Researcher: What is the target, and where does the binder sit?

Modeller: It is a NifU N-terminal domain-containing protein, possibly just one domain of it, from an unclassified Candidatus Dependentiae bacterium. The binder, a nanobody, covers a patch of helices and loops with acidic, basic and hydrophobic side chains. All structures and binding changes here are a computer model's predictions, not observations.

Researcher: These are the starting sequences, numbered sequentially along each chain rather than by an antibody scheme.

Target: MVHDELLEHFKYPCNKKEIQNPDFAANSENPSCGDKISIQGIISGDKIVEIGFGGSGCVISQSTASILTEYCKNKTIDELLNINKDNILSLIKLDLGPNRLKCALLCLQVLHEALINFSNKKNK

Nanobody: EVQLVESGGGLVQTGDSLRLSCAASGSISSIIIMAWFRQAPGKQRELVARVFSPGVIDYADFAKVRFTISRDTAKQTVYLQMSSLRPEDTAVYYCAVSYRGERYWGQGTQVTVSS

In silico complex, binder last:
Amino acid sequence: MVHDELLEHFKYPCNKKEIQNPDFAANSENPSCGDKISIQGIISGDKIVEIGFGGSGCVISQSTASILTEYCKNKTIDELLNINKDNILSLIKLDLGPNRLKCALLCLQVLHEALINFSNKKNK
Amino acid sequence: EVQLVESGGGLVQTGDSLRLSCAASGSISSIIIMAWFRQAPGKQRELVARVFSPGVIDYADFAKVRFTISRDTAKQTVYLQMSSLRPEDTAVYYCAVSYRGERYWGQGTQVTVSS
Repeated sequence: MVHDELLEHFKYPCNKKEIQNPDFAANSENPSCGDKISIQGIISGDKIVEIGFGGSGCVISQSTASILTEYCKNKTIDELLNINKDNILSLIKLDLGPNRLKCALLCLQVLHEALINFSNKKNK
Repeated sequence: EVQLVESGGGLVQTGDSLRLSCAASGSISSIIIMAWFRQAPGKQRELVARVFSPGVIDYADFAKVRFTISRDTAKQTVYLQMSSLRPEDTAVYYCAVSYRGERYWGQGTQVTVSS
């Protein structure tokens, strides 16, 4: 019952696609469960205007990536860098044990890595 | 297929309130994200507010204080309560929903705020 909307995101994900010539990109995997997430996107000014994700994994990891990437649209880099664990858990509205929590946070880790890399390139 | 029926637009005075509604219909099991966008003359379409399942709400900065989005999940209807309206809120307001990886748009409803 509580998982029906996550299953919908898993079966019919938002933003699961390649982005051509992205401004930011990163990927990572969770060795504990074998999940793999990539995130890439385009920035205009200081806002995310296009974003996509890829990879494979469990329902939690893929569904959270679908929700998170949709949330990223029209957000600034600073707003997205301030997203923490509690914000992710609010977006999926689940009480997760430690193993599933790692699945839920992988996409956030990838997003932050991509945006930090983008910010570092601008400073060089 | 998802069909969106918007209502509630019109001509109002500065300082007035207005409530927009948008009902989603069709053979749908769940609608994940419901949103309002607006497009003023000569401007790009911009997000006003959106509601995620399971009910997390996200507002544009200009809307945070004066506008309230709400959702009736049983009716698959999203509302936008607008208060303290200003002439710069004049725009066509569009309902949008995300269902099964696709975005669906309404035809829009005109809101005009006079001085």

How do they meet?

Modeller: The nanobody's CDR1 rests against target E8, H9 and E70. Its CDR2 reaches target E5, E70, Y71, K73, K75 and the stretch from S90 to K93, while CDR3 forms salt bridges with target E8 and E70. Each trial mutates the incumbent, the best nanobody so far, and is compared with it.

Researcher: What happens with I32S+D58E?

Modeller: Predicted binding is weaker. In the incumbent, CDR1's I32 packs against target E8 and H9, and CDR2's D58 lies against target Y71 and forms a salt bridge with K75. Serine offers less packing surface, and glutamate keeps the charge but moves it outward. The variant has no reliable pose, and either mutation could be responsible.

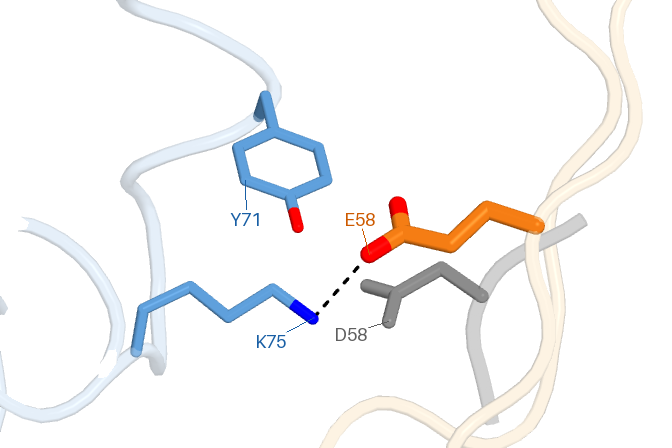
D58E near target Y71 and K75, with the old side chain in gray, the new one in orange and target residues in blue. Each close-up shows one of several predicted models, with close polar atoms joined by dashes; a bond that most other predictions lack is treated as absent in the text.

Researcher: And S29D+Y99M?

Modeller: Computed binding goes down sharply, and the model cannot place the variant with confidence. S29 in CDR1 and Y99 in CDR3 only graze target E8. Aspartate might be repelled by that glutamate, or the tyrosine might support its own loop, but such faint contacts do not explain the loss.

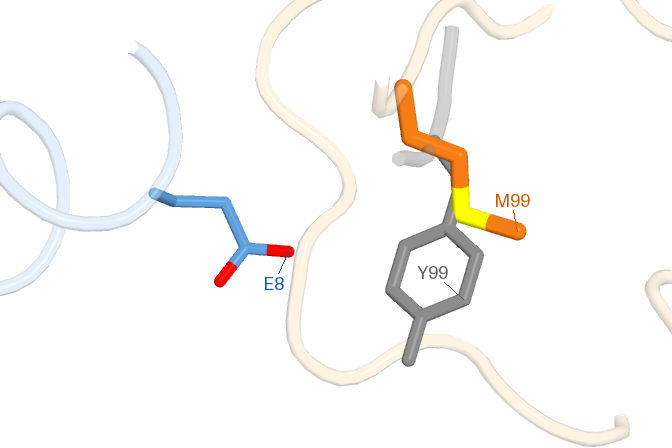
Y99M near target E8, overlaid on the incumbent's pose.

Researcher: What does R100F do?

Modeller: The modelled interface deteriorates greatly. R100, in CDR3, forms a salt bridge with target E8 and packs against Y12. Phenylalanine could in principle lie against a tyrosine, but it cannot pair with a carboxylate. No dependable pose emerges, which suggests the charge matters.

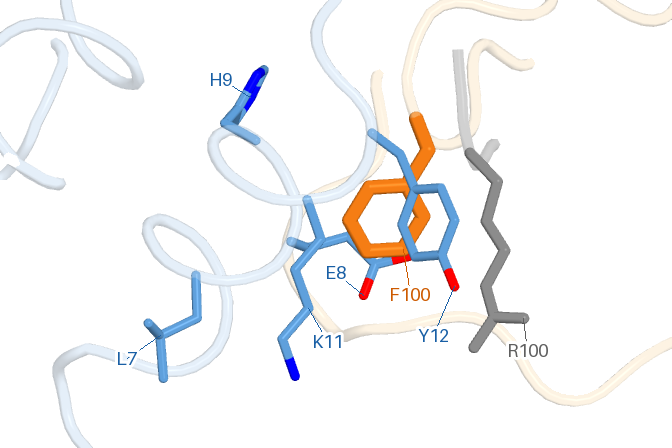
R100F overlaid on the incumbent's pose, near target E8, H9 and Y12.

Researcher: How does P54L fare?

Modeller: It is far inferior by the score. P54, in CDR2, rests against target K93, and with leucine the binding pose becomes uncertain. A branched, purely hydrophobic side chain may fit poorly there, though the one original contact cannot settle the cause.

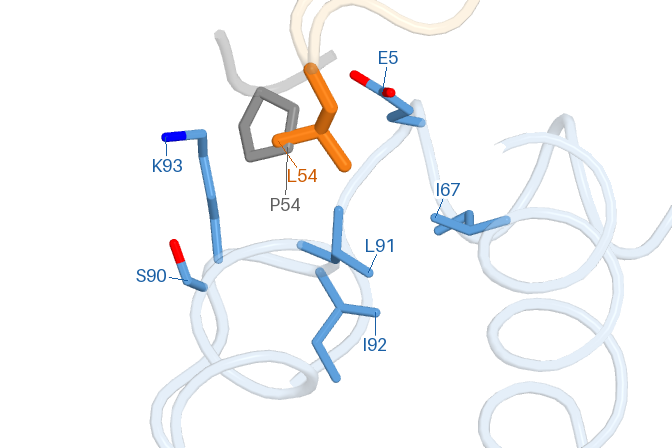
P54L with target E5, I67 and S90 through K93.

Researcher: What about D58W?

Modeller: Predicted binding is much weaker, with no trustworthy pose. Tryptophan removes the negative charge that pairs with target K75 and brings a bulky ring system beside target Y71. Lost charge and crowding are both plausible causes. The starting nanobody is still the incumbent.

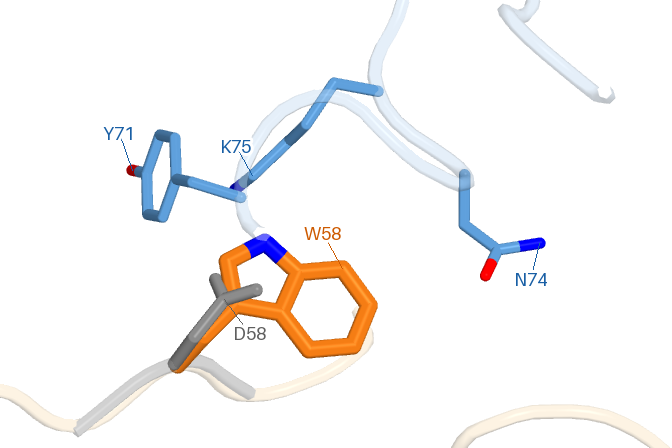
D58W overlaid on the incumbent's pose, beside target Y71, N74 and K75.

Researcher: What comes of S30H+I32F?

Modeller: The modelled interface improves, and both CDR1 mutations are carried forward. Where S30 only brushes target E8, H30 packs against D4 and E8. F32 keeps isoleucine's contact with target H9, gives up E8 and reaches I67 and E70. Elsewhere, nanobody P54 gains target L91, while nanobody R50 loses its hydrogen bond to the target E70 backbone and F52 loses its packing on E70. The larger rings probably cover the surface better, but neither mutation can be credited alone.

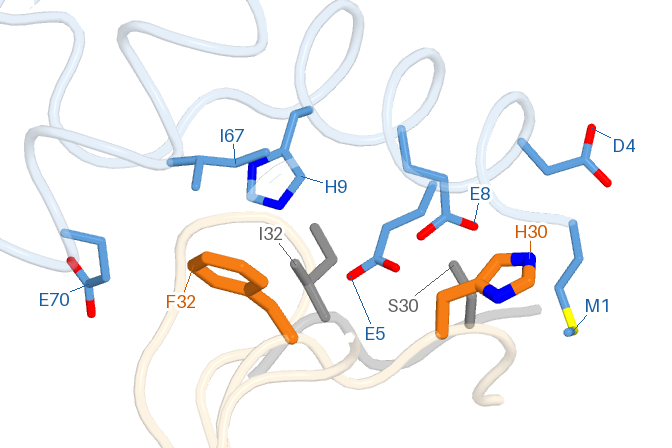
S30H+I32F with target D4, E5, E8, H9, I67 and E70.

Researcher: What is the effect of I33M?

Modeller: Computed binding is about level, so I33 stays. This CDR1 isoleucine packs against target E70, which methionine scarcely reaches. Nanobody G101 gains a backbone hydrogen bond with target Y12, while nanobody F52 and V56 lose their packing on target L91 and S90, respectively. The gain and losses may roughly cancel.

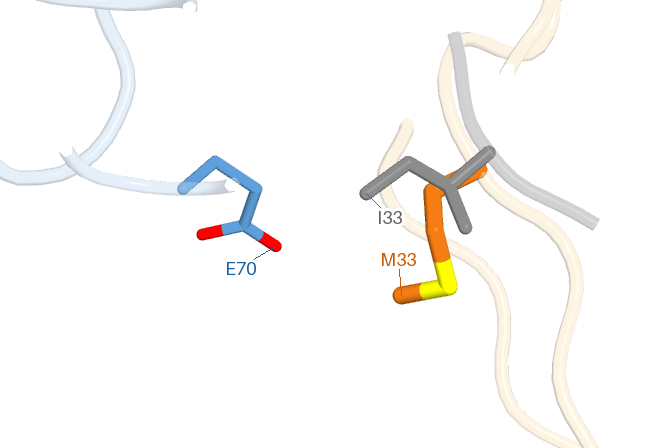
I33M beside target E70.

Researcher: And F32G+V56W?

Modeller: Computed binding goes down steeply, and no convincing pose is found. Glycine removes the ring that lies against target H9, I67 and E70. In CDR2, tryptophan replaces a compact valine resting on target S90 and L91. One mutation could leave a gap and the other could crowd the surface, but their effects cannot be separated.

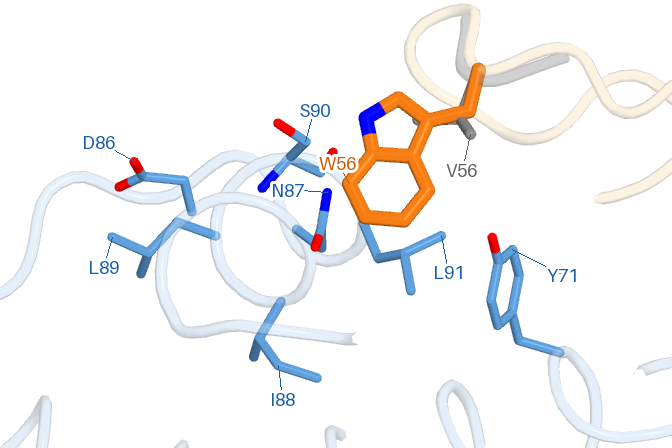
V56W overlaid on the incumbent's pose, near target Y71, S90 and L91.

Researcher: What does E102R bring?

Modeller: Predicted binding is stronger, and R102 joins the incumbent. Neither glutamate nor arginine at this CDR3 position makes a lasting contact with the target, although nanobody F32 now also packs against target C14. Reversing the charge may suit the site's acidic residues or shift the loop. The contacts alone do not account for the gain.

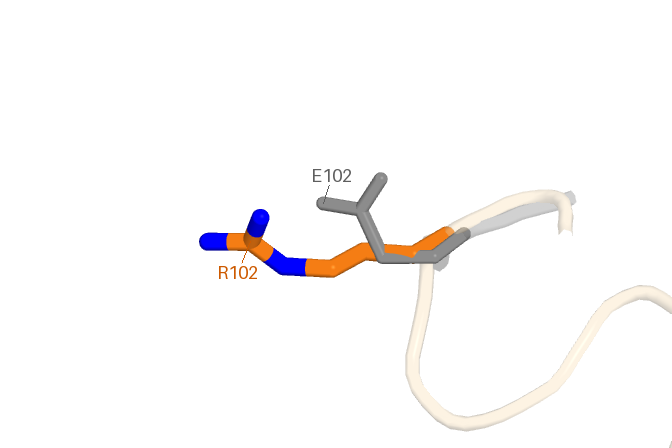
E102R, with no target residue close enough to be drawn.

Researcher: How does R100F behave with this incumbent?

Modeller: It is again far inferior by the score. The arginine packs against target E8 and Y12 and keeps its salt bridge with E8, whereas phenylalanine leaves the pose unresolved. The added arginine at nanobody position 102 apparently cannot stand in for it, so where the charge sits seems to matter.

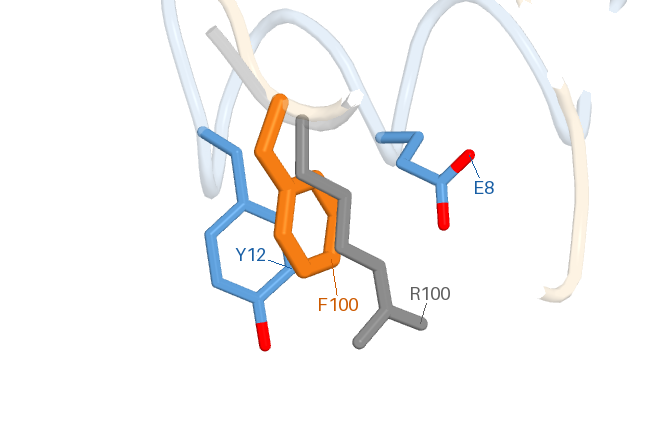
R100F overlaid on the incumbent's pose, with target E8 and Y12.

Researcher: What about F32Y?

Modeller: The modelled interface deteriorates, so F32 is kept. Phenylalanine touches target H9, C14, I67 and E70. Tyrosine retains H9 and C14, adds E8 and hydrogen-bonds to the target Y12 backbone, but loses I67 and E70. The hydroxyl seems to pull the ring out of place, at a cost the new bond does not repay.

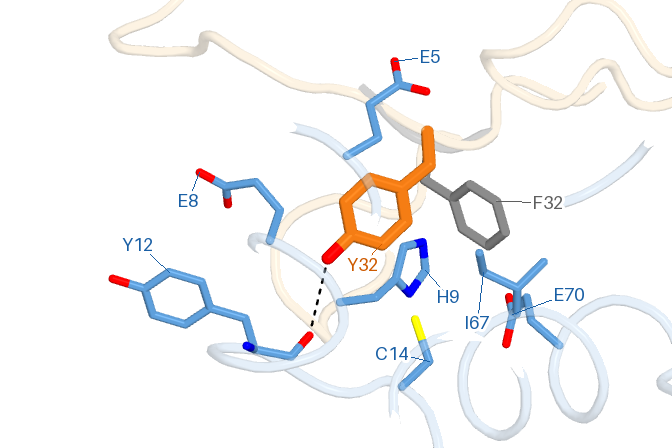
F32Y with target E8, H9, Y12, C14, I67 and E70.

Researcher: And P54K?

Modeller: Computed binding goes up, and K54 is carried forward. Proline packs against target L91 and K93. Lysine keeps both, adds I92, forms a salt bridge with target E5 and makes a backbone hydrogen bond to K93. Meanwhile nanobody H30 loses a contact with target E5, and nanobody R50 comes close to the like charge of target K75. Since leucine fares badly here, simply removing proline is unlikely to be the benefit. A slender chain with a positive tip probably suits both the packing surface and E5.

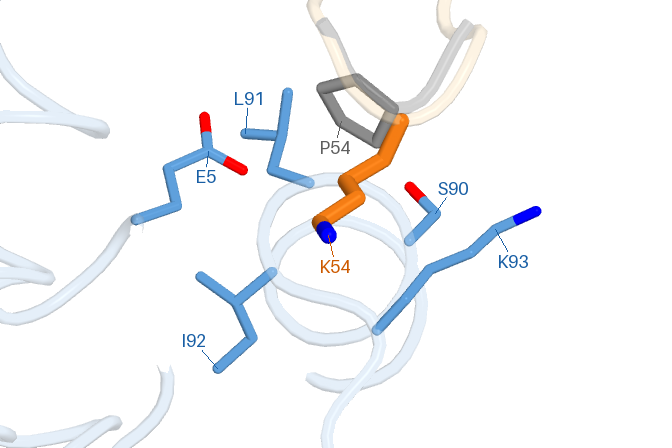
P54K with target E5 and S90 through K93.

Researcher: What happens with F32P+G101Y?

Modeller: Predicted binding is far weaker, and the variant cannot be reliably positioned. Proline removes the aromatic packing against target H9, C14, I67 and E70 and constrains CDR1. In the incumbent, CDR3's G101 makes a backbone-to-backbone hydrogen bond with target Y12, a close approach that tyrosine might obstruct. Either change could be enough.

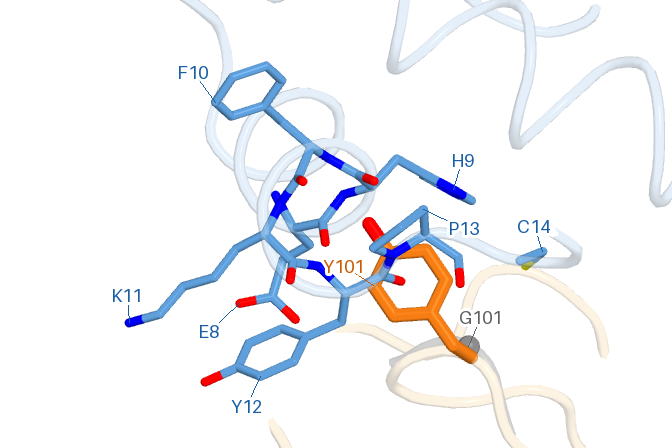
G101Y overlaid on the incumbent's pose, beside target E8 through C14.

Researcher: How does D58G+R100Y compare?

Modeller: The modelled interface deteriorates severely, leaving no credible pose. The pair removes the nanobody's side of two salt bridges, D58 with target K75 and R100 with target E8. The result agrees with the other substitutions at these positions, though it cannot apportion the loss.

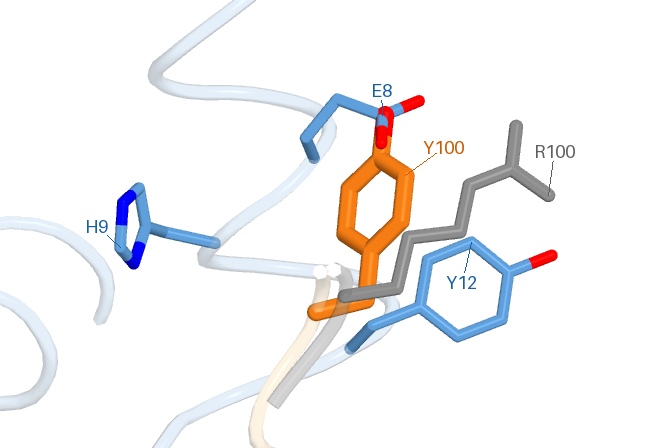
R100Y overlaid on the incumbent's pose, near target E8, H9 and Y12.

Researcher: What does F32Y do now that K54 is present?

Modeller: Once more it is inferior by the score. Here tyrosine holds on to target H9 and I67 but loses C14 and E70, with no hydrogen bond in return. Its placement differs between the two trials, yet E70 is lost in both, suggesting that the ring fits best without a hydroxyl.

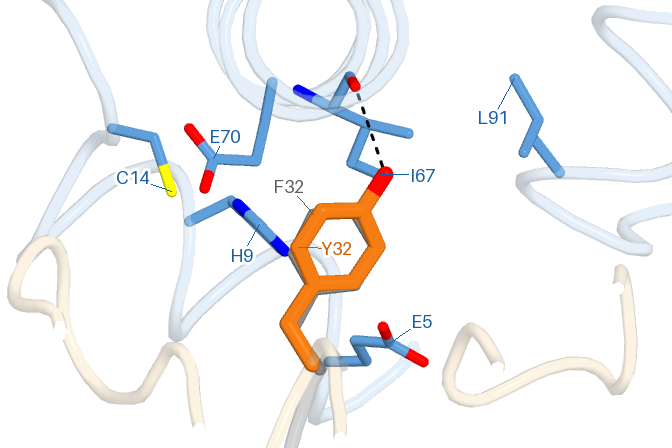
F32Y with target H9, C14, I67 and E70.

Researcher: And R103N?

Modeller: Computed binding goes down a long way, and the pose is no longer dependable. R103, in CDR3, forms a salt bridge with target E70 while lying near the positive K73. Asparagine would relieve that repulsion, but it is short and neutral. The bridge appears to be worth more than the awkward neighbour costs.

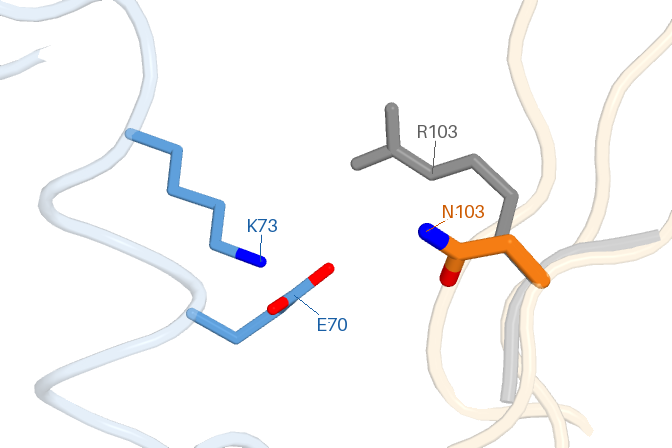
R103N beside target E70 and K73.

Researcher: What is the result of H30N?

Modeller: Predicted binding is essentially unchanged, and H30 stays. Histidine packs against target D4 and E8. Asparagine gives up D4 but keeps E8 and hydrogen-bonds to it, apparently an even trade.

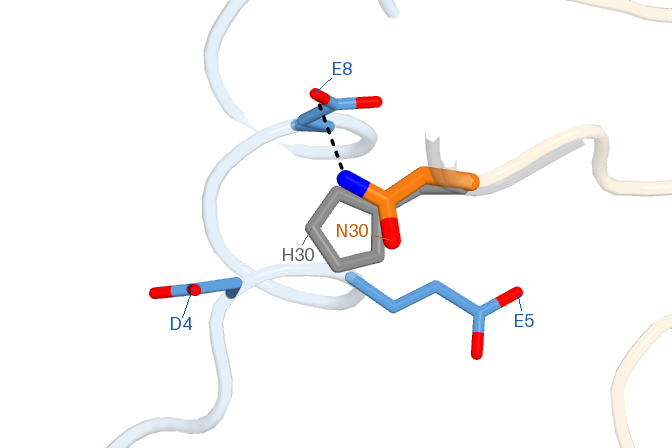
H30N with target D4, E5 and E8.

Researcher: Which design is best overall?

Modeller: The one carrying S30H+I32F+P54K+E102R. It is far superior to the start by the score, and its interface is predicted with confidence.

Final nanobody: EVQLVESGGGLVQTGDSLRLSCAASGSISHIFIMAWFRQAPGKQRELVARVFSKGVIDYADFAKVRFTISRDTAKQTVYLQMSSLRPEDTAVYYCAVSYRGRRYWGQGTQVTVSS

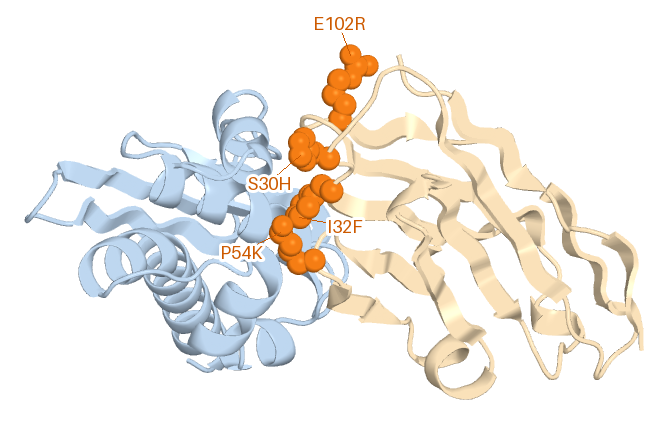
The whole final complex, with the target in pale blue, the nanobody in pale orange and the side chains that differ from the start as orange spheres.

Researcher: So what does this target want from a binder?

Modeller: The predictions favor well-placed charges around snug packing. On the nanobody, that means R100 facing target E8, R103 facing E70, K54 facing E5 and D58 facing K75. They also favor phenylalanine at nanobody position 32, against target H9, C14, I67 and E70, and arginine at 102, although it has no steady contact.

The rest of the modelled interface is less well tested. Nanobody R50 hydrogen-bonds to the target backbone at E70, Y71 and K73, and G101 does so at Y12. Nanobody F52 and V56 cover target Y71, S90 and L91. Position 30 accepts histidine or asparagine, and 33 accepts isoleucine or methionine.

The predictions argue against aromatics at nanobody position 100, asparagine at 103, tryptophan at 58, leucine at 54 and tyrosine at 32. Small residues or proline at 32, and bulky ones at 56 or 101, also look unfavorable, but that evidence comes only from paired mutations.